Nanobody variants against an HK97 gp10 family phage protein

The target is an HK97 gp10 family phage protein, with this sequence: MIGINFDTLLRTEVFISRISSALGDFRRLFTDYLAPFAYAEIDDIFETEGRGSWAAVDPIYAARKAVSHPGKGILEREGTYRNAATHPNHPGSLVEVSQTELVLGVRGTYFESTFGANYPGLHEAGNDDQNLSARPVYELIAAGERFEQRMGQLGEKWSREEIRKITPSR

The starting nanobody, numbered sequentially along the chain like the target, is: EVQLVESGGGLVQPGGSLTLSCAASGFTFSTNMMAWYRQAPGKKRELVAYISKYGNTFYMKSVKGRFTISRDNAKNSVYLQMNSLRAEDTAVYYCAAFELEDRDIYWGQGTLVTVSS

Predicted structure:
């Protein structure tokens, strides 16, 4: 299958069902078209606080992090997460491109070493023991019919142009 | 009626600099990701850089450190500052707008950059 894999706590796949598999190599589609769209969508989710769906971070939890981890409070964690999730060259970014798969996400190990916790995992799933509500990023992208439909349209358009380049004109 | 008009291309010597501009109209500029692509003779069009509606940027490896993408939402414009130009940067440069609400890509007509002694 040709598609995008969001590598988070739960692996979530978006399949691009309208693309002809005859081309065999979709790396240019992934790097030049699909990844930029995905990053723009991720950035919008952060800016709109989950398209309005995220609960506020508990102020007592935020204050505790500021005291227990000076310089590594919630604002710094959130900003670092957004940067890693929207900049493929960030050291916390995960970007892997194969002929038929684009993997996008963040490196939990980077956040473990930097903040002592997998903050993106806590952000996505929440944590009942700490009264942290889930504030999903990748679940919102992967479940959206609008995102999947548009990725399919871009892939279909791109693949038609690539097929025209290898098909002689009559 | 969406329009993207590139300007600033031309002939420049290796090591020189150019600033490309793209003026946008016919859509809400501030809600779009903007990008620069290029197409060298005989090659496929490739992504050079993009900038999100919030100012986050990406650059292909071969131009990182030499090129800077920026936007001015008040002027509905996106720019590409190209420094330390090389012969392999010779291409037609295209402005593109990624409409997040409609999920369309709009393209400019292109501006030619030639890097030659």
């Amino acid at each position: 299958m040709i598609g995008i894999n969001f590598d988070t706590l739960l692996r979530t796949e978006v399949f691009i069902s309208r693309i002809s598999s005859a081309l065999g190599d979709f790396r240019r589609l992934f790097t030049d078209y699909l990844a930029p769209f995905a990053y723009a969508e991720i950035d919008d989710i952060f800016e709109t606080e989950g398209r309005g769906s995220w609960a506020a971070v508990d102020p007592i939890y935020a204050a505790r992090k500021a005291v227990s981890h000076p310089g590594k409070g919630i604002l710094e964690r959130e900003g670092t997460y957004r940067n890693a999730a929207t900049h493929p060259n960030h050291p916390g970014s995960l970007v892997e491109v194969s002929q038929t798969e684009l993997v996008l996400g963040v490196r939990g190990t980077y956040f473990e070493s930097t903040f002592g916790a997998n903050y993106p995992g806590l952000h996505e799933a929440g944590n009942d023991d700490q009264n942290l509500s889930a504030r999903p990023v990748y679940e919102l992208i992967a479940a959206g019919e609008r995102f999947e439909q548009r990725m399919g349209q871009l892939g279909e358009k791109w693949s038609r142009e690539e097929i025209r380049k290898i098909t002689p004109s009559r | 009626e969406v329009q993207l008009v590139e300007s600033g291309g031309g002939l420049v010597q290796p090591g020189g600099s150019l600033t490309l501009s793209c003026a946008a109209s016919g859509f809400t500029f501030s809600t779009n990701m903007m990008a620069w692509y290029r197409q060298a003779p005989g090659k496929k069009r490739e992504l050079v850089a993009y900038i999100s509606k919030y100012g986050n940027t990406f650059y292909m490896k071969s131009v990182k450190g030499r090129f800077t993408i920026s936007r001015d939402n008040a002027k509905n414009s996106v720019y590409l500052q190209m420094n330390s130009l090389r012969a392999e940067d010779t291409a037609v440069y295209y402005c593109a707008a990624f409409e997040l609400e409609d999920r369309d890509i709009y393209w400019g007509q292109g501006t030619l950059v030639t890097v030659s002694s």

All structures and binding effects here are computed rather than measured, and could be mistaken.

The first mutation is R103V, in CDR3, where the arginine lies against the target's F37 and R150 and forms a salt bridge with its E41. Against the starting design, R103V likely wins on predicted binding. The valine rests on target R150 and L154, and its backbone hydrogen-bonds to target K157. A compact nonpolar group may suit this spot better than a positive charge beside R150, even at the cost of the salt bridge. This variant becomes the current lead.

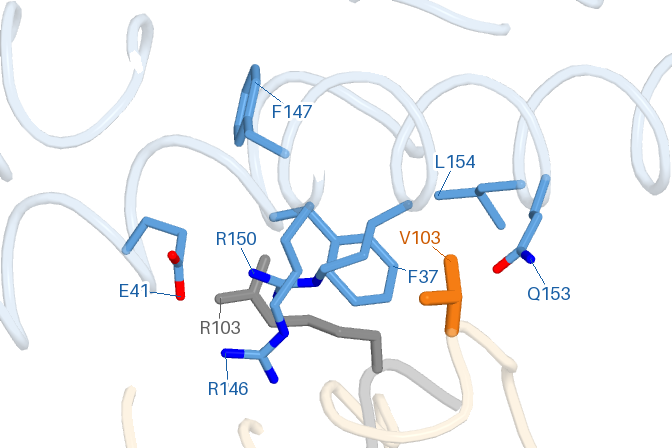
R103V, with the old side chain in gray, the new one in orange, and target residues including F37, E41, R150 and L154 in blue. Dashes in these pictures mark polar contacts in a single prediction; a bond that most other predictions lack is treated as absent in the text.

M33S/F58L changes a CDR1 methionine that covers target P36 and A40, and a CDR2 phenylalanine that leans on target P88. With the pair introduced, predicted affinity falls sharply. The binder can no longer be placed reliably, so there are no new contacts to read. Both mutations shrink nonpolar side chains that meet prolines, a plausible cause, though their shares can't be separated.

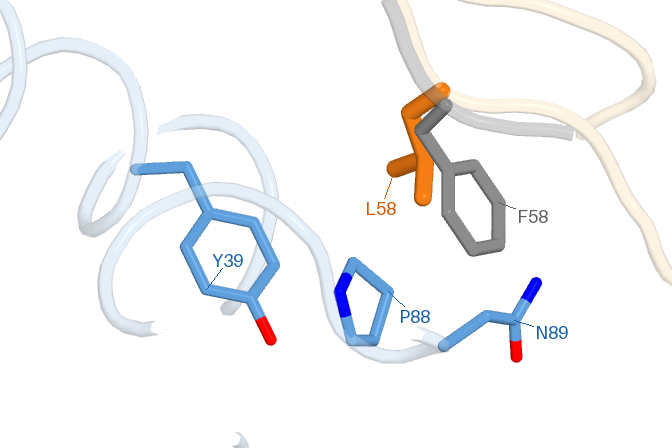
F58L beside target Y39, P88 and N89.

Y54G removes a CDR2 tyrosine that lies along target D43, D44 and E47 and hydrogen-bonds to D44. The computed result for binding is a loss relative to the current lead. Glycine only grazes E47. Binder Y50, T57 and F58 pick up contacts around target T86 and H87, while packing is lost at target D32, Y33 and P36. The binder seems to shift toward the target's loop without making up for the missing ring, and the tyrosine stays.

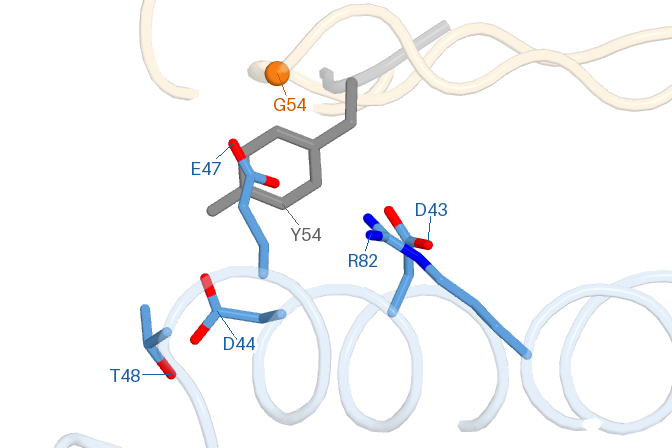
Y54G with target D43, D44, E47, T48 and R82.

E99D shortens a CDR3 glutamate that only brushes target F37. The predicted verdict for binding is no change. The aspartate has no lasting contact with the target, as one might expect when the charge is kept at so peripheral a position. It is not carried forward.

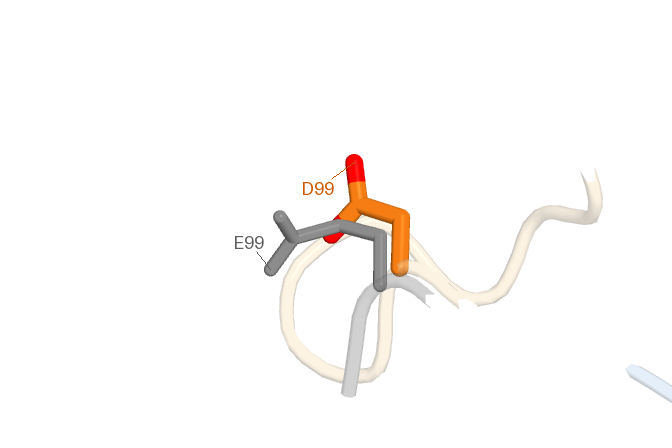
E99D, with no target residue near enough to draw.

In N56K/I105M, the CDR2 asparagine being replaced hydrogen-bonds to target D43 and touches H87, while the CDR3 isoleucine sits among target Y33, F37 and L154. Against the current lead, the pair is predicted to lose heavily on binding. No dependable bound arrangement emerges. Lysine may be too long for the asparagine's niche, or flexible methionine may fill the hydrophobic patch less well than branched isoleucine.

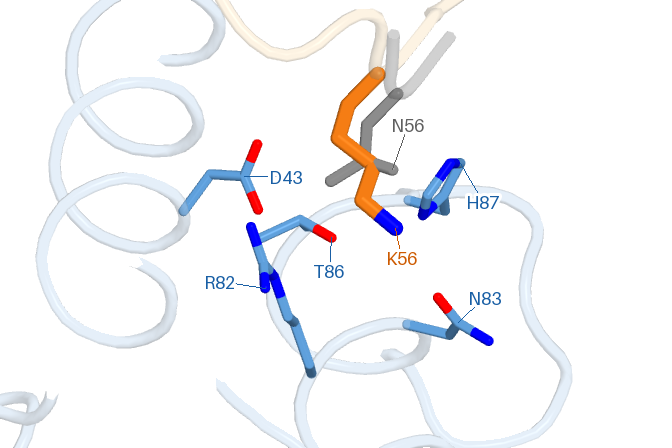
N56K among target D43, R82, N83, T86 and H87.

Y50F/F98G takes the hydroxyl from a CDR2 tyrosine on target P36, and the whole side chain from a CDR3 phenylalanine on target P36 and F37. Modelled affinity drops steeply, and the binder's position becomes uncertain. Stripping a ring from a hydrophobic contact is the more drastic change chemically, but this variant doesn't isolate it.

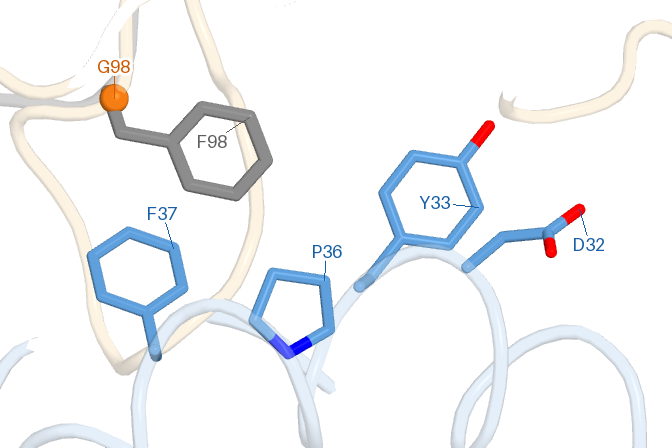
F98G, laid onto the earlier design's pose, with target D32, Y33, P36 and F37.

Y59N replaces a CDR2 tyrosine that has only a glancing contact with target N89. Predicted binding comes out level with the current lead. Residue 59 now hydrogen-bonds to N89 through its backbone, and the side chain itself appears to matter little. The lead keeps its tyrosine.

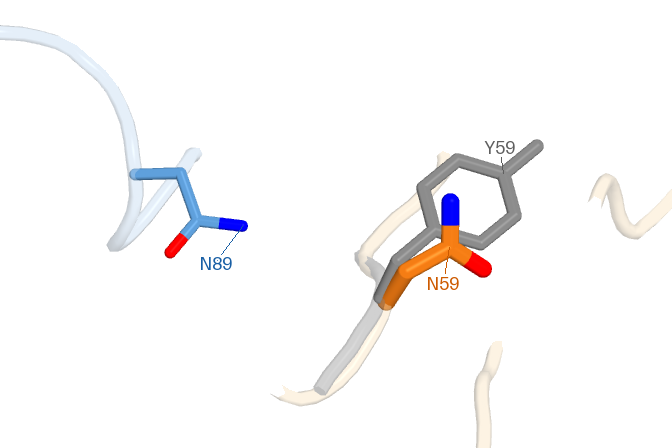
Y59N next to target N89.

F98I/D104W alters two CDR3 residues, the phenylalanine over target P36 and F37 and an aspartate salt-bridged to target K157. The computed verdict is severe impairment of binding, with no trustworthy model of the complex. Isoleucine is hydrophobic but lacks the flat ring, and tryptophan puts bulk where there was a charge pair. Either could be responsible.

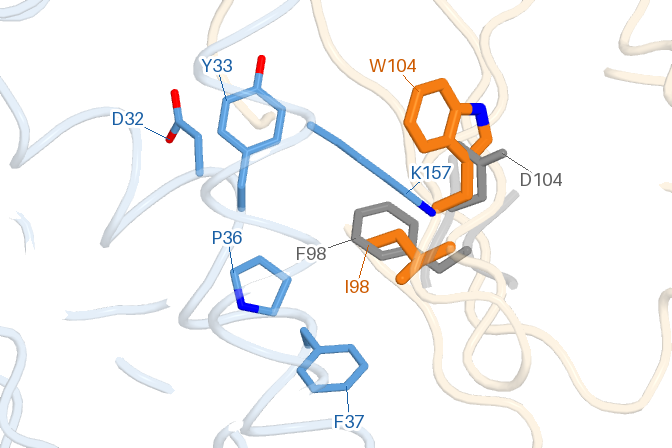
F98I/D104W with target D32, Y33, P36, F37 and K157.

S52H/D102Y replaces a CDR2 serine hydrogen-bonded to target D43 and a CDR3 aspartate that scarcely reaches target K157. Against the current lead, it likely ties on predicted binding. Histidine keeps the hydrogen bond and adds packing against target Y39 and D43, the tyrosine finds no stable partner, and binder F98 slips off target P36. Position 52 apparently has room for a larger residue, but neither mutation is kept.

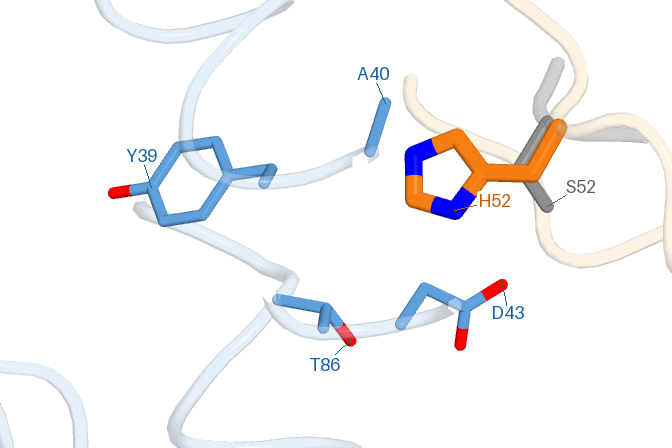
S52H near target Y39, A40, D43 and T86.

S52L/Y54G changes that same serine on target D43, together with the tyrosine that spans target D43, D44 and E47. With both introduced, predicted affinity rises. Leucine fits against D43 and T86 of the target, and the glycine backbone hydrogen-bonds to D43. Binder N56 trades its bond to D43 for bonds to target N83 and T86, and the backbone of binder T57 reaches target H87.

Since Y54G alone is unfavorable, the gain depends on the leucine, either by itself or in combination. Perhaps leucine supplies packing while glycine lets the loop settle closer. Both mutations join the current lead.

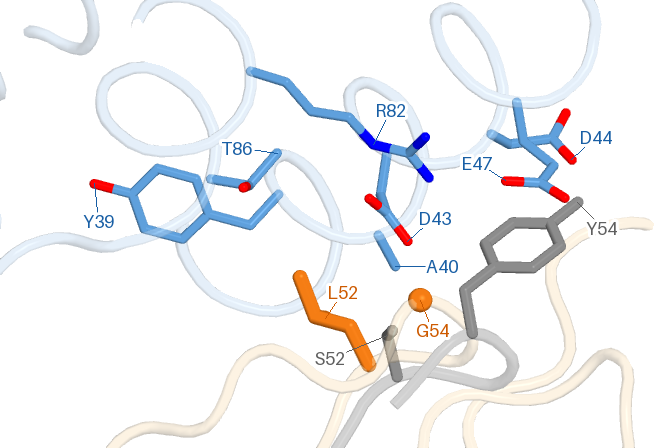
S52L/Y54G with target residues including D43, D44, E47 and T86.

F98L/I105T acts on CDR3, where the phenylalanine meets target P36 and F37 and the isoleucine now meets target Y33 and L154. The result is a large loss in computed binding. Leucine holds only F37, and threonine does no more than skim that ring. New contacts elsewhere, including a salt bridge from binder E101 to target R146, don't compensate. The likely cost is a thinner, more polar cover over the target's hydrophobic patch.

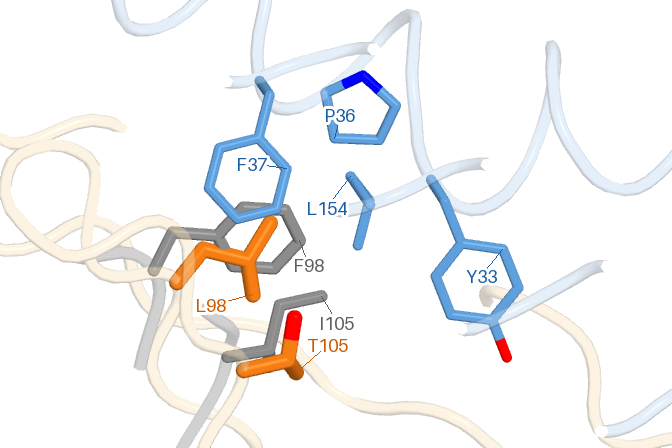
F98L/I105T facing target Y33, P36, F37 and L154.

F98V/E99M exchanges the same phenylalanine on target P36 and F37, along with the neighboring glutamate at the fringe of F37. The prediction is strongly impaired binding. Valine still touches both residues and adds target A40, while methionine remains marginal, so the local contacts don't explain the result. Farther away, framework Y37 and L47 lose their hold on target D32 and Y33, which suggests that the binder sits differently.

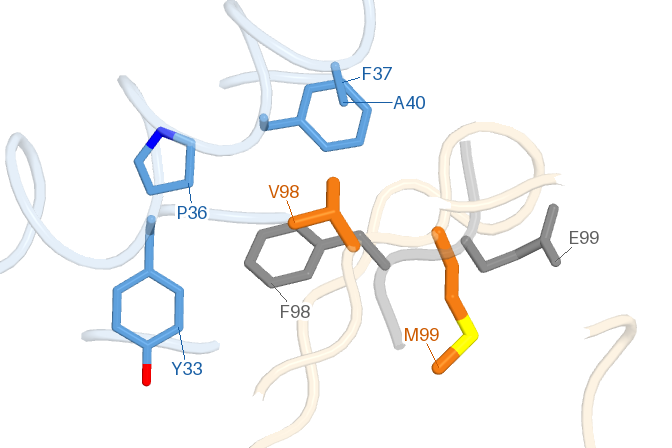
F98V/E99M with target Y33, P36, F37 and A40.

Y50F/L100D involves the tyrosine on target P36 and a CDR3 leucine that lies across target F37, A40 and E41, its backbone hydrogen-bonded to R150. Against the current lead, the variant is expected to lose on binding by a wide margin. Phenylalanine retains P36 and adds target Y39. Aspartate forms a salt bridge with R150, but gives up the leucine's packing and brings a negative charge close to E41. CDR2 also loses contacts with target D43, N83 and T86. I suspect the aspartate, although Y50F is not tested alone.

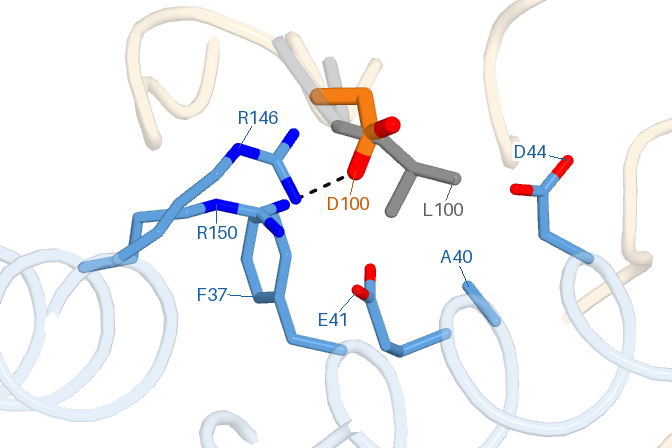
L100D among target F37, A40, E41, D44, R146 and R150.

K53R/D102N pairs two conservative mutations. The CDR2 lysine runs along target D44 and E47 and is salt-bridged to D44, while the CDR3 aspartate has no persistent contact in the current lead. Modelled binding shows a gain. Arginine makes the same contacts as lysine, and asparagine stays free of the target. Elsewhere, binder L47 gains a backbone hydrogen bond to target D32, and binder N56 loses its bond to target T86. The broad guanidinium group may suit the acidic surface, but the contacts offer no clear explanation and neither mutation can take sole credit. Both are carried forward.

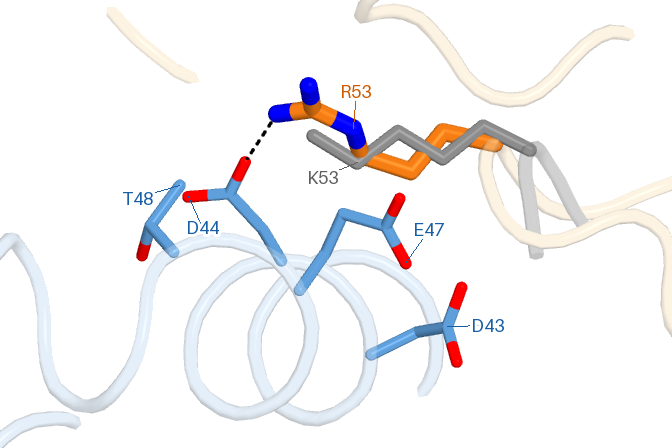
K53R alongside target D43, D44, E47 and T48.

N56V replaces the CDR2 asparagine, which now hydrogen-bonds to target N83 and H87 and rests against the histidine. The computed verdict is unchanged binding. Valine keeps the packing on H87 without the hydrogen bonds, so those bonds probably add little net benefit in this setting. The asparagine stays.

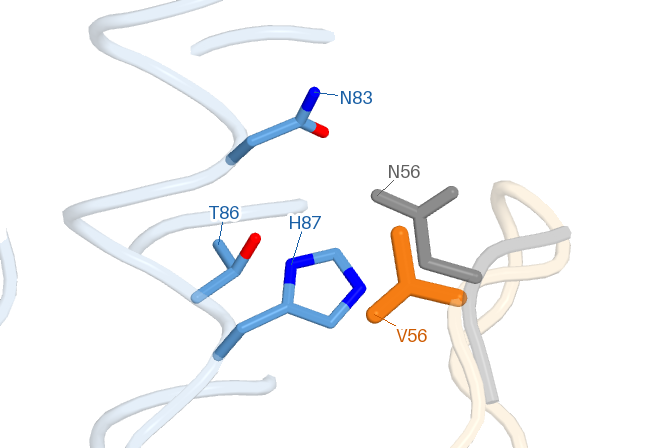
N56V beside target N83, T86 and H87.

M33V/R53Y changes the CDR1 methionine over target P36 and A40, and the arginine that pairs with target D44 and lies against E47. Against the current lead, it is predicted to bind far less well. Valine reaches only A40, tyrosine makes just a faint contact with target D43, and binder L100 loses touch with target D44. Both the uncovered proline and the missing salt bridge could contribute, and neither mutation is kept.

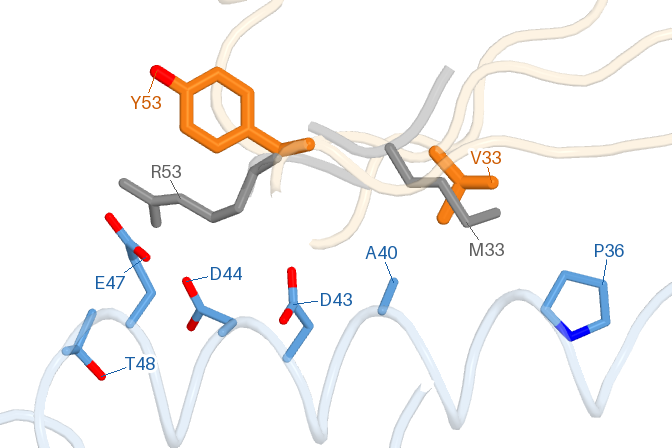
M33V/R53Y with target P36, A40, D43, D44, E47 and T48.

The best design overall carries S52L/K53R/Y54G/D102N/R103V. It is predicted to bind far better than the start, and its interface is modelled with confidence. Its sequence is: EVQLVESGGGLVQPGGSLTLSCAASGFTFSTNMMAWYRQAPGKKRELVAYILRGGNTFYMKSVKGRFTISRDNAKNSVYLQMNSLRAEDTAVYYCAAFELENVDIYWGQGTLVTVSS

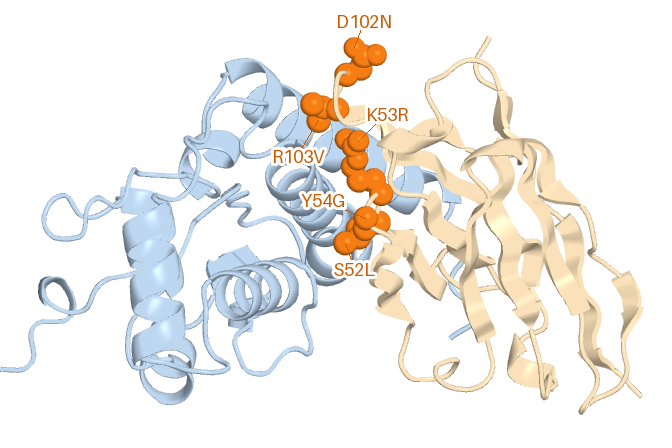
The whole final complex, with the target in pale blue, the binder in pale orange, and side chains that differ from the start as orange spheres.

What the predictions favor on this target is, first, generous hydrophobic cover for the helical surface formed by its Y33, P36, F37, A40 and L154. The binder supplies this through F98, L100, V103 and I105 in CDR3, helped by M33, Y50 and W107, while framework Y37 and L47 hold target D32. Valine is preferred to arginine at 103. Every variant that replaces M33, F98, L100 or I105 fares much worse, though always with a second mutation present, and the case is most consistent for the ring at 98.

At the target's acidic D43, D44 and E47, the predictions favor a binder with a positive side chain at 53 and leucine at 52, with glycine at 54 paying off only alongside that leucine. Toward the target's loop, binder F58 covers P88, and position 56 accepts asparagine or valine. Binder positions 59, 99 and 102 look more forgiving. The changes to avoid are those that shrink the main nonpolar side chains, make them polar, or put an acid beside target E41, since even a new salt bridge does not rescue predicted binding when that packing is lost.